User: Which surface of the target does this nanobody cover? The target is the archaeal small ribosomal subunit protein uS9.

Target sequence: MSEMKIVVTSGKRKTATARAVIKPGKGRVRINSVPVEIHQPELARMKIMEPLIIAKELAEKVDIEVKTWGGGFMAQAEAARTAIARALLEFSGDEELRKAFLEYDRTLLVNDVRRKLPKIQGGRGARARRQTSYR

Starting nanobody: QVQLQESGGGLVQPGGSLRLSCAASGRIFRILNMSWFRQAPGKEREFVATAYLGLGKTFYADSVQGRFTVSRDNAKNTVYLQMNSLKPEDTAVYYCAIGYRDEDDDREDYWGQGTQVTVSS

Backbone model:
Amino acid sequence: MSEMKIVVTSGKRKTATARAVIKPGKGRVRINSVPVEIHQPELARMKIMEPLIIAKELAEKVDIEVKTWGGGFMAQAEAARTAIARALLEFSGDEELRKAFLEYDRTLLVNDVRRKLPKIQGGRGARARRQTSYR
Amino acid sequence: QVQLQESGGGLVQPGGSLRLSCAASGRIFRILNMSWFRQAPGKEREFVATAYLGLGKTFYADSVQGRFTVSRDNAKNTVYLQMNSLKPEDTAVYYCAIGYRDEDDDREDYWGQGTQVTVSS
């Protein structure tokens, strides 16, 4: 007897929310219908990829669809990576995976709810001149 | 303040090798990952490689798999990109980027300023 396992999880960061749906598949991951491999901006993509790289063997055997909304694109990436990490863990039940996620960064499994205060950055710099936070 | 210092770029003939370095300093509690990207003139910036520090895992773009290797020097908070069998299409500005936890335990990401690699006869 075979059965289809489908798991739904969520993640939040500031005002951003993500909902992930995971099911058996071939490693296809989409964020708002866009393949994660071409997700923009680049650092948001790298952040979203974190749980997939940690759980590479499992990630290659599932398909994950993520919808994000609210907040900015980096907050959405943080929400998405938490939703994905929770999805991978609940789908597998793998406690060694849980330990790996927590050792890397516990906000993979626990929403980062702390409010970030503005950091005072005086003077000129490439970061300040470019007016980009994350791309 | 966080600072990234990329170095090691230059001019090299096809088939040659270069080693890039990226040294991180400043108010960093823990570096989570260090990545290399590159941008050729008139093209979009593209992923090259990432080292996930603390996990011992690396990930490479298909176009550089087998030719480029990431390594680290923990004592210096430095990651290297060894580039072998270089081709003209590897010509680009190479950027280092990090994901880290700052001293206030906030998750931050930061781009370096880039170093030029030119592969030409």

Model: It covers a mostly helical face, where the target's Leu43, Met46, Ile53, Ile54 and Tyr104 lie among charged residues such as Glu42, Lys47 and Glu50. CDR3 also reaches a loop carrying the target's Asp112 and Arg114. Numbering is sequential along each chain, without an antibody scheme. The structures, and whether each change helps or hurts binding, are computed predictions that no measurement has confirmed.

User: Taking the starting nanobody as the working design, what do Ser35Arg, Phe59Tyr and Asp105Glu do together? Ser35 grazes the target's Met46, Phe59 rests on its Ile53, and the binder's Asp105 forms a salt bridge with its Arg114.

Model: This variant is predicted to weaken binding greatly. It has no reliable pose, so its contacts are unknown. Arginine may be too large and charged beside Met46, but the three mutations cannot be separated.

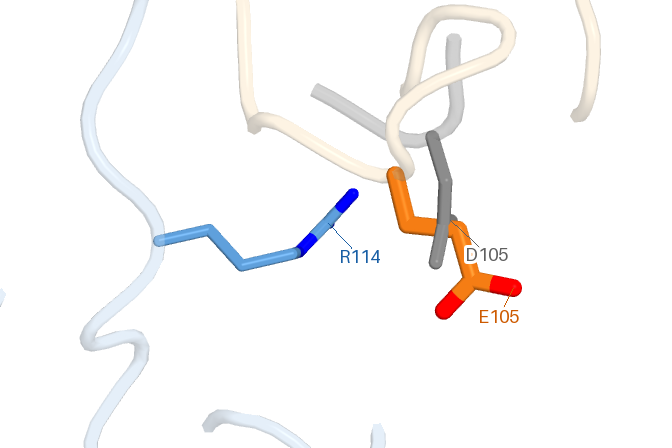
Asp105Glu near the target's Arg114, overlaid on the earlier pose, with the old side chain gray, the new one orange and target residues blue. Dashes in these pictures mark polar contacts in a single prediction; only those that persist from model to model count as bonds in the text.

User: What about Ser35Tyr, Lys57Tyr and Arg107Trp? Lys57 hydrogen-bonds to the target backbone at Ile53 and Ile54, while Arg107 lies against the target's Lys47 and pairs with its Glu50 and Asp105.

Model: Binding is again predicted to weaken sharply, and the complex is too uncertain to interpret. Three bulky aromatics may crowd the interface while removing polar contacts.

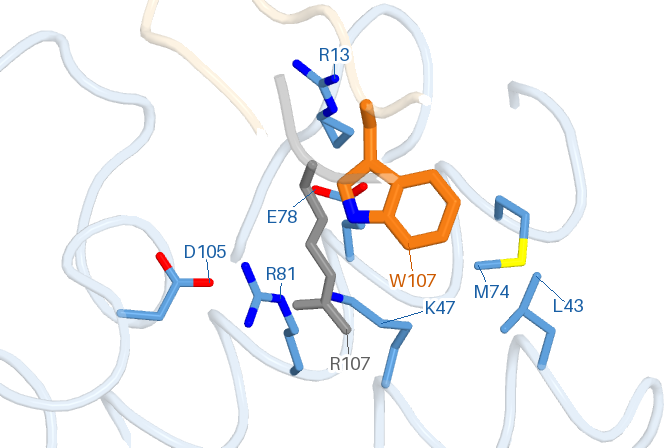
Arg107Trp with the target's Lys47, Glu78, Arg81 and Asp105.

User: Arg30, in CDR1, hydrogen-bonds to the backbone of the target's Tyr104. How does Arg30Phe fare?

Model: That one mutation is predicted to weaken binding severely, leaving no dependable placement. A phenyl ring cannot donate a hydrogen bond, so the arginine's link to the backbone may help anchor CDR1.

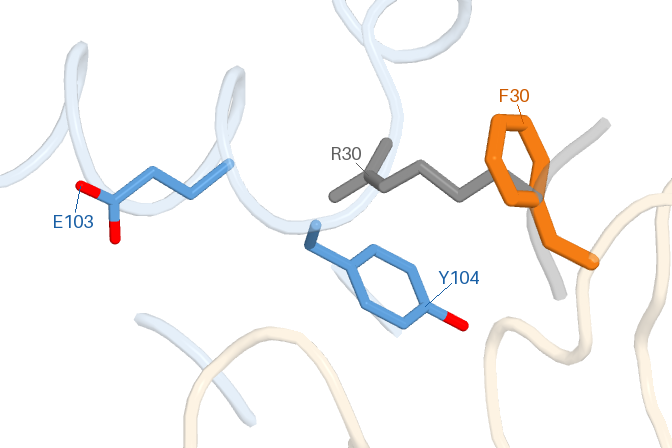
Arg30Phe beside the target's Glu103 and Tyr104.

User: And Asp105Gly with Arg107Pro, at two CDR3 positions that form salt bridges with the target?

Model: The pair is predicted to weaken binding by a wide margin, with no trustworthy pose. Neither new residue is charged, and both can alter a loop's shape, glycine by loosening it and proline by restricting it.

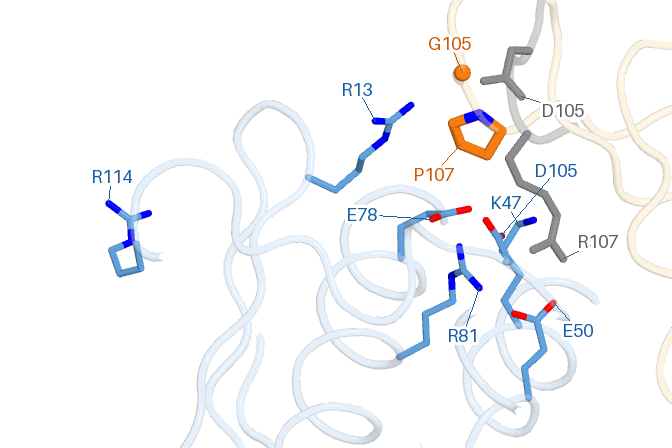
Arg107Pro and Asp105Gly with the target's Lys47, Glu50, Asp105 and Arg114.

User: Suppose Arg107Pro comes with Asp105Ser, putting a hydroxyl where the aspartate meets the target's Arg114.

Model: This too is predicted to weaken binding greatly, and the pose stays unresolved. Glycine's flexibility is therefore unlikely to be the whole explanation. The shared proline is a suspect, though both variants also lose the aspartate.

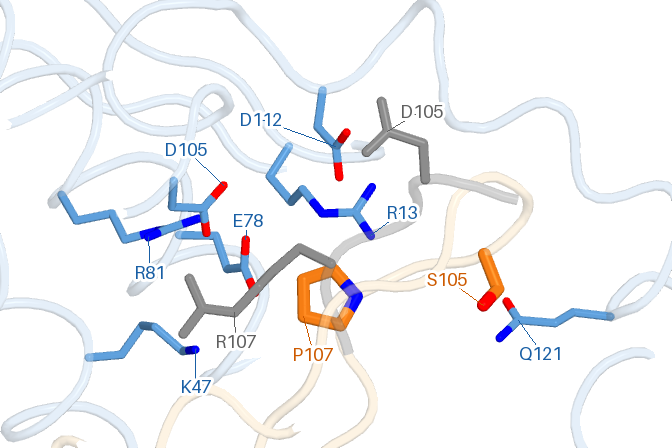
Arg107Pro and Asp105Ser with the target's Lys47, Glu78, Arg81 and Asp105.

User: Tyr52, in CDR2, lies against the target's Glu50, Ile53 and Tyr104. What happens with Tyr52Thr?

Model: It is predicted to weaken binding drastically, and no convincing complex emerges. Threonine keeps a hydroxyl but is probably too short to span those three residues as the ring does.

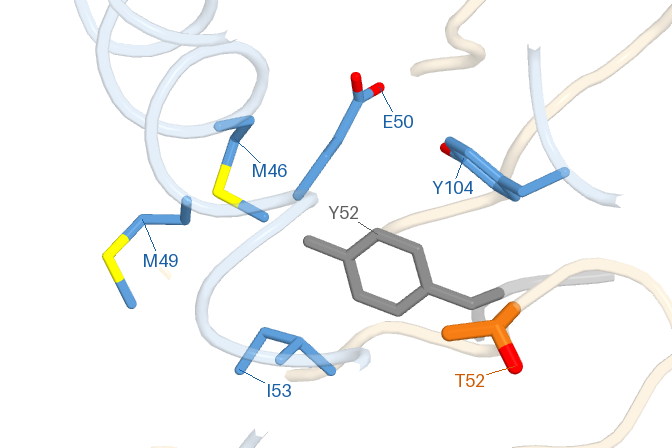
Tyr52Thr overlaid on the earlier pose, near the target's Met46, Glu50, Ile53 and Tyr104.

User: What follows from Asp104His and Arg107Ser? The binder's Asp104 pairs with the target's Lys119, and Arg107 with the target's Glu50 and Asp105.

Model: Together they are predicted to weaken binding substantially. His104 finds no lasting partner, and Ser107 hydrogen-bonds to the target's Glu78. The nanobody shifts: its Arg30 gains a salt bridge to the target's Asp105, but its Thr50 leaves the target's Met46 and its Arg101 leaves the target's Asp112. Losing several charge pairs at once may unsettle CDR3.

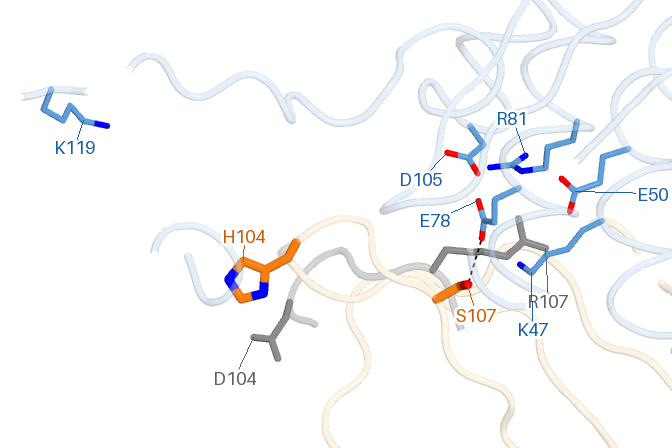
Arg107Ser and Asp104His with the target's Glu50, Glu78, Asp105 and Lys119.

User: Consider Asn33Phe, Asp102Thr and Asp109Glu. Asn33 hydrogen-bonds to the target's Glu50 and Tyr104, Asp102 pairs with its Lys119, and Asp109 with its Lys47.

Model: This variant is predicted to strengthen binding and becomes the working design. Phe33 settles on the target's Met46, while Thr102 makes no steady contact. Glu109 keeps the Lys47 salt bridge and also lies against the target's Leu43 and Met74, despite approaching the like-charged Glu78. The binder's Leu32 and Tyr52 gain hydrogen bonds to the target's Tyr104 and Met46 respectively, although Thr50 and Lys57 each lose a contact. Better coverage of nonpolar surface is a plausible reason, but no mutation can be credited alone.

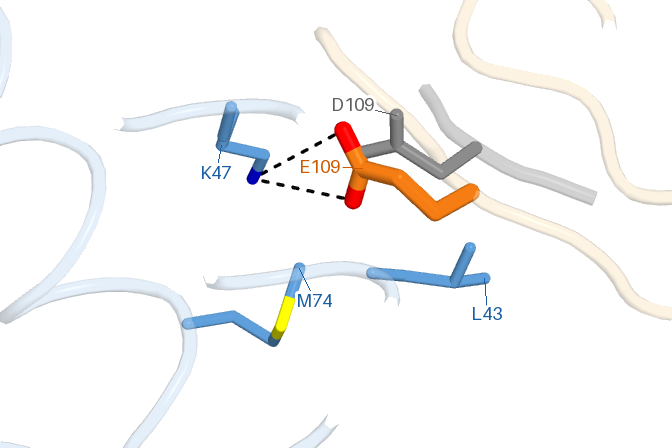
Asp109Glu among the target's Leu43, Lys47 and Met74.

User: Leu55 sits on the target's Ile54 and Tyr104. What does Leu55Val do?

Model: It is predicted to strengthen binding, so it joins the working design. Valine touches the same two residues, and the binder's Lys57 loses its hydrogen bond to the target's Ile53. The contacts do not explain the gain; perhaps the shorter side chain fits more easily.

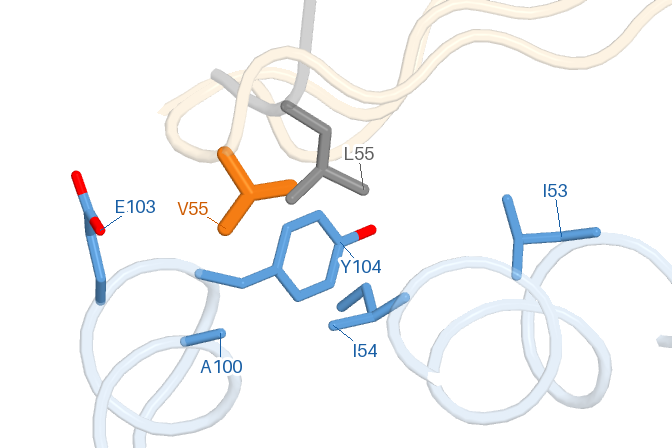
Leu55Val with the target's Ile53, Ile54 and Tyr104.

User: How about Tyr52Leu with Lys57Trp? Tyr52 now adds a hydrogen bond to the backbone of the target's Met46 to its packing, while Lys57 only brushes the target's Ile53 and Ile54.

Model: The combination is predicted to weaken binding. Leu52 touches the target's Ile53, Ile54 and Tyr104 but loses Glu50 and the hydrogen bond. Trp57 reaches Ile54, while the binder's Val55 loses it. Nonpolar contact alone seems a poor substitute for the tyrosine, though the tryptophan may contribute to the loss.

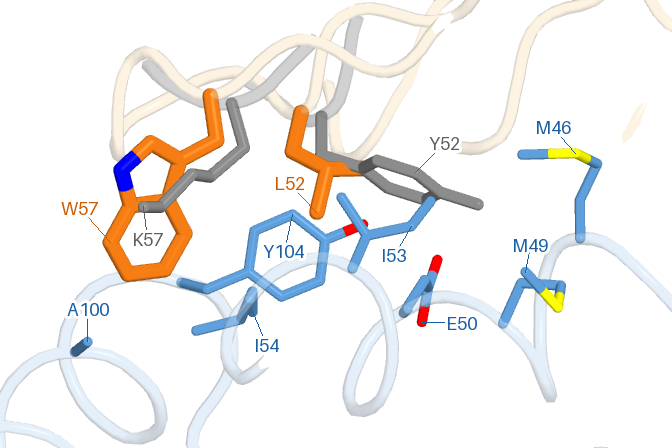
Tyr52Leu and Lys57Trp with the target's Met46, Glu50, Ile53, Ile54 and Tyr104.

User: And Asp105Thr with Arg107Asn? The binder's Asp105 now only skims the target's Arg106 and Asp112. Arg107 pairs with the target's Glu50 and lies against its Lys47 and Glu78.

Model: Binding is predicted to stay about the same, and the working design stands. Thr105 hydrogen-bonds to the target's Arg114, Asn107 makes only glancing contacts, and Glu109 stops packing against Lys47. The lost salt bridge may be offset by the new hydrogen bond and by removing a positive charge near the target's Lys47 and Arg81. Arginine is apparently dispensable in this setting.

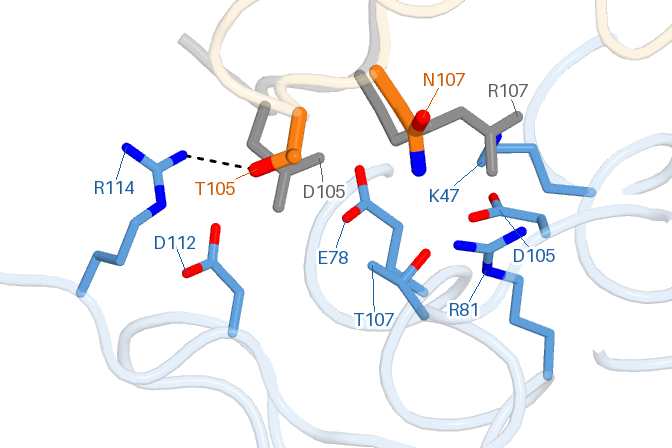
Arg107Asn and Asp105Thr with the target's Lys47, Glu78, Arg81 and Arg114.

User: What of Phe33Thr, Arg107Pro and Glu109Asp? Phe33 covers the target's Met46 and Lys47, Arg107 pairs with its Glu50, and Glu109 spans its Leu43, Lys47 and Met74.

Model: These are predicted to weaken binding heavily. Thr33 hardly reaches the target, Pro107 keeps only its packing against Glu78, and Asp109 keeps only Leu43, losing the salt bridge. The binder's Leu32 also loses its hydrogen bond. Three smaller side chains probably leave the helix around Lys47 poorly covered.

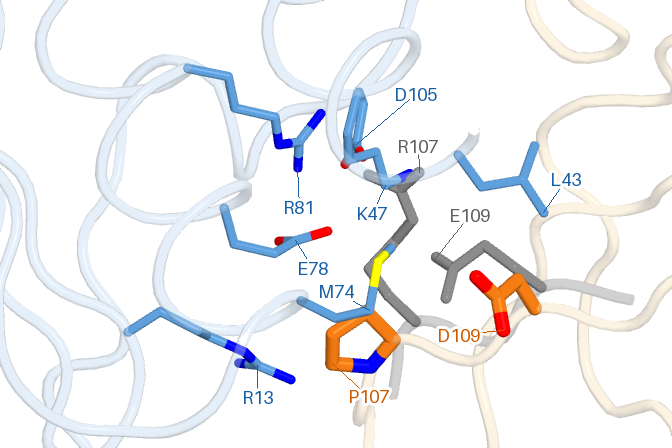
Arg107Pro and Glu109Asp with the target's Leu43, Lys47, Met74 and Glu78.

User: What does Tyr52Ile do alone, replacing the ring that contacts the target's Met46, Glu50, Ile53 and Tyr104?

Model: It is predicted to weaken binding markedly. Ile52 touches only the target's Ile54 and Tyr104. The binder's Val55 trades Ile54 for the target's Ala100, Leu32 loses its hydrogen bond, and Ala97 leaves the target's Leu43. As with threonine and leucine, the tyrosine's reach is missing, and it may be what seats the surrounding residues.

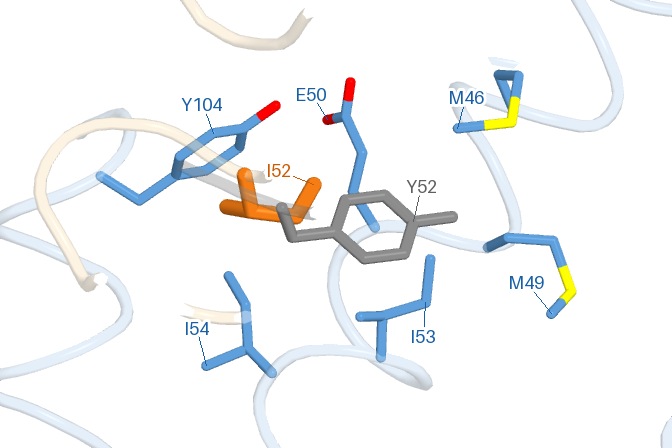
Tyr52Ile with the target's Met46, Glu50, Ile53, Ile54 and Tyr104.

User: Gly54 just grazes the target's Glu103, and Asp106 its Arg13 and Arg114. How do Gly54Pro and Asp106Tyr fare?

Model: They are predicted to strengthen binding, and both enter the working design. Pro54 rests on the target's Tyr104. Tyr106 lies against the target's Arg114 and hydrogen-bonds to the backbone of its Arg115. Proline may stiffen CDR2, and an aromatic ring suits arginine's long, flat-ended side chain. Either mutation or both could supply the gain.

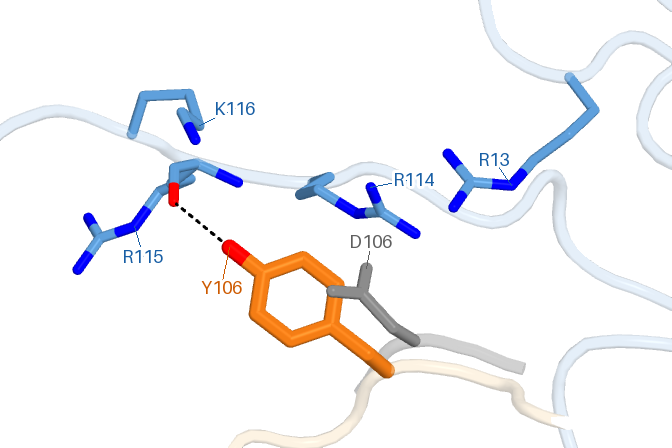
Asp106Tyr beside the target's Arg13, Arg114, Arg115 and Lys116.

User: What about Arg30Leu, Ser35Ile and Tyr52His? Arg30 now hydrogen-bonds to the target backbone at Glu103 and Tyr104, Ser35 is near the target's Met46, and Tyr52 keeps its contacts.

Model: The variant is predicted to weaken binding greatly and has no credible pose. Leucine cannot make Arg30's hydrogen bonds, and histidine is shorter than tyrosine. Both positions are sensitive when changed alone, so little can be inferred about Ile35.

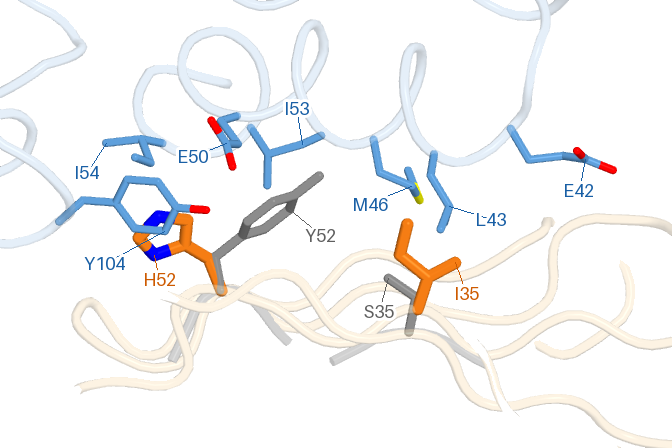
Tyr52His and Ser35Ile overlaid on the earlier pose, near the target's Met46, Glu50, Ile53 and Tyr104.

User: And Arg101Thr, Tyr106Arg and Glu109Asp? Arg101 pairs with the target's Asp105 and Asp112 and hydrogen-bonds to its Thr107. Tyr106 contacts the target's Arg114 and Arg115, and Glu109 its Leu43, Lys47 and Met74.

Model: This set is predicted to weaken binding. Thr101 only brushes the target's Asp105, and the new Arg106 sits near the target's like-charged Lys116. Asp109 retains Leu43 and the Lys47 salt bridge but loses Met74. Lost charge pairs, added repulsion and reduced packing could each contribute.

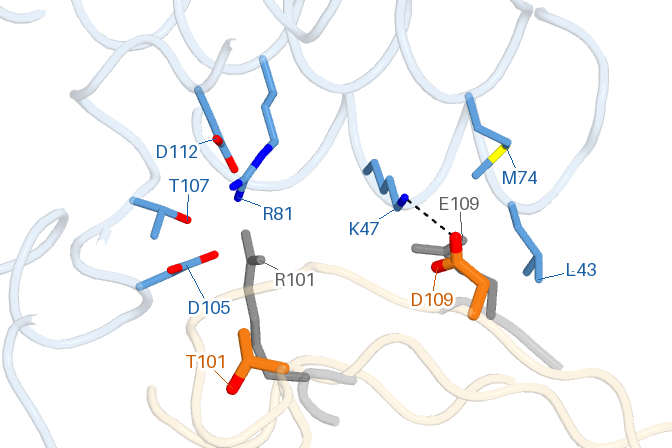
Glu109Asp and Arg101Thr with the target's Leu43, Lys47, Met74, Asp105 and Asp112.

User: Ala97, at the base of CDR3, touches the target's Leu43. What does Ala97Thr do?

Model: It is predicted to weaken binding and is left out. Thr97 holds no steady contact, the binder's Phe37 leaves the target's Met46, and Glu109 stops packing against the target's Lys47 and Met74. The branched, polar side chain may disturb a snug nonpolar spot.

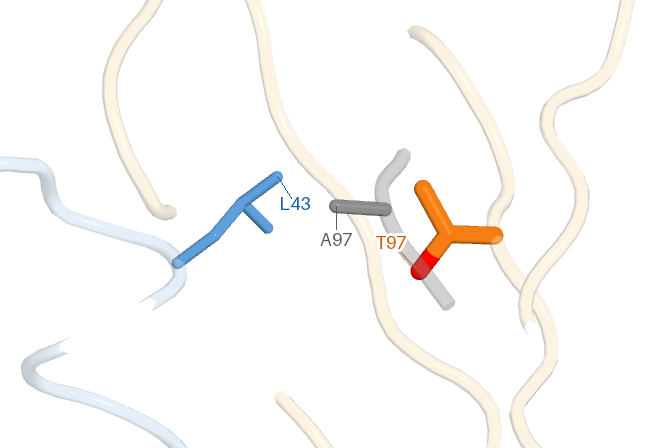
Ala97Thr beside the target's Leu43.

User: Which design is best overall, and what does this target want from a binder?

Model: The best carries Asn33Phe, Gly54Pro, Leu55Val, Asp102Thr, Asp106Tyr and Asp109Glu. It has a confidently modelled interface and is predicted to bind far more strongly than the starting nanobody.

Final sequence: QVQLQESGGGLVQPGGSLRLSCAASGRIFRILFMSWFRQAPGKEREFVATAYLPVGKTFYADSVQGRFTVSRDNAKNTVYLQMNSLKPEDTAVYYCAIGYRTEDDYREEYWGQGTQVTVSS

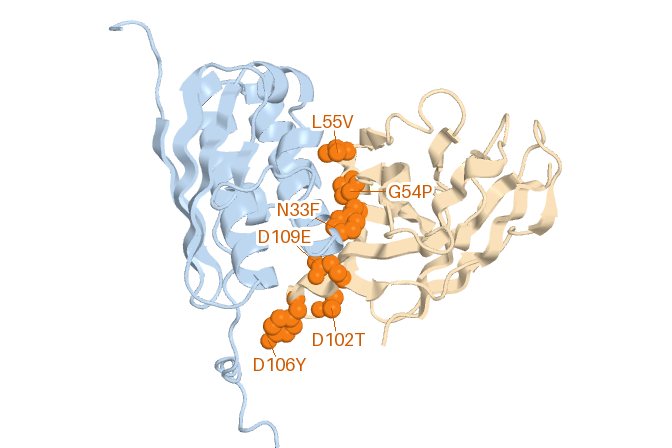
The final complex, with the target pale blue, the binder pale orange and side chains that differ from the start as orange spheres.

The predictions favor nonpolar coverage of the helices, bordered by polar anchors. The binder's Phe33, Phe37 and Phe47 cover the target's Met46, while Tyr52, Pro54 and Val55 gather around its Tyr104. Single mutations give the clearest evidence, favoring hydrogen-bonding arginine at binder position 30, tyrosine at 52, compact valine at 55 and small alanine at 97.

With less certainty, they favor glutamate at 109 to reach the target's Lys47 and Met74, arginine at 101 for its Asp105 and Asp112, and tyrosine at 106 against its Arg114. Binder positions 105 and 107 tolerate a neutral polar pair. The predictions argue against shortening Tyr52, making position 30 hydrophobic or enlarging Ala97. Larger residues at 35 and proline at 107 also look best avoided, although they appear only alongside other mutations.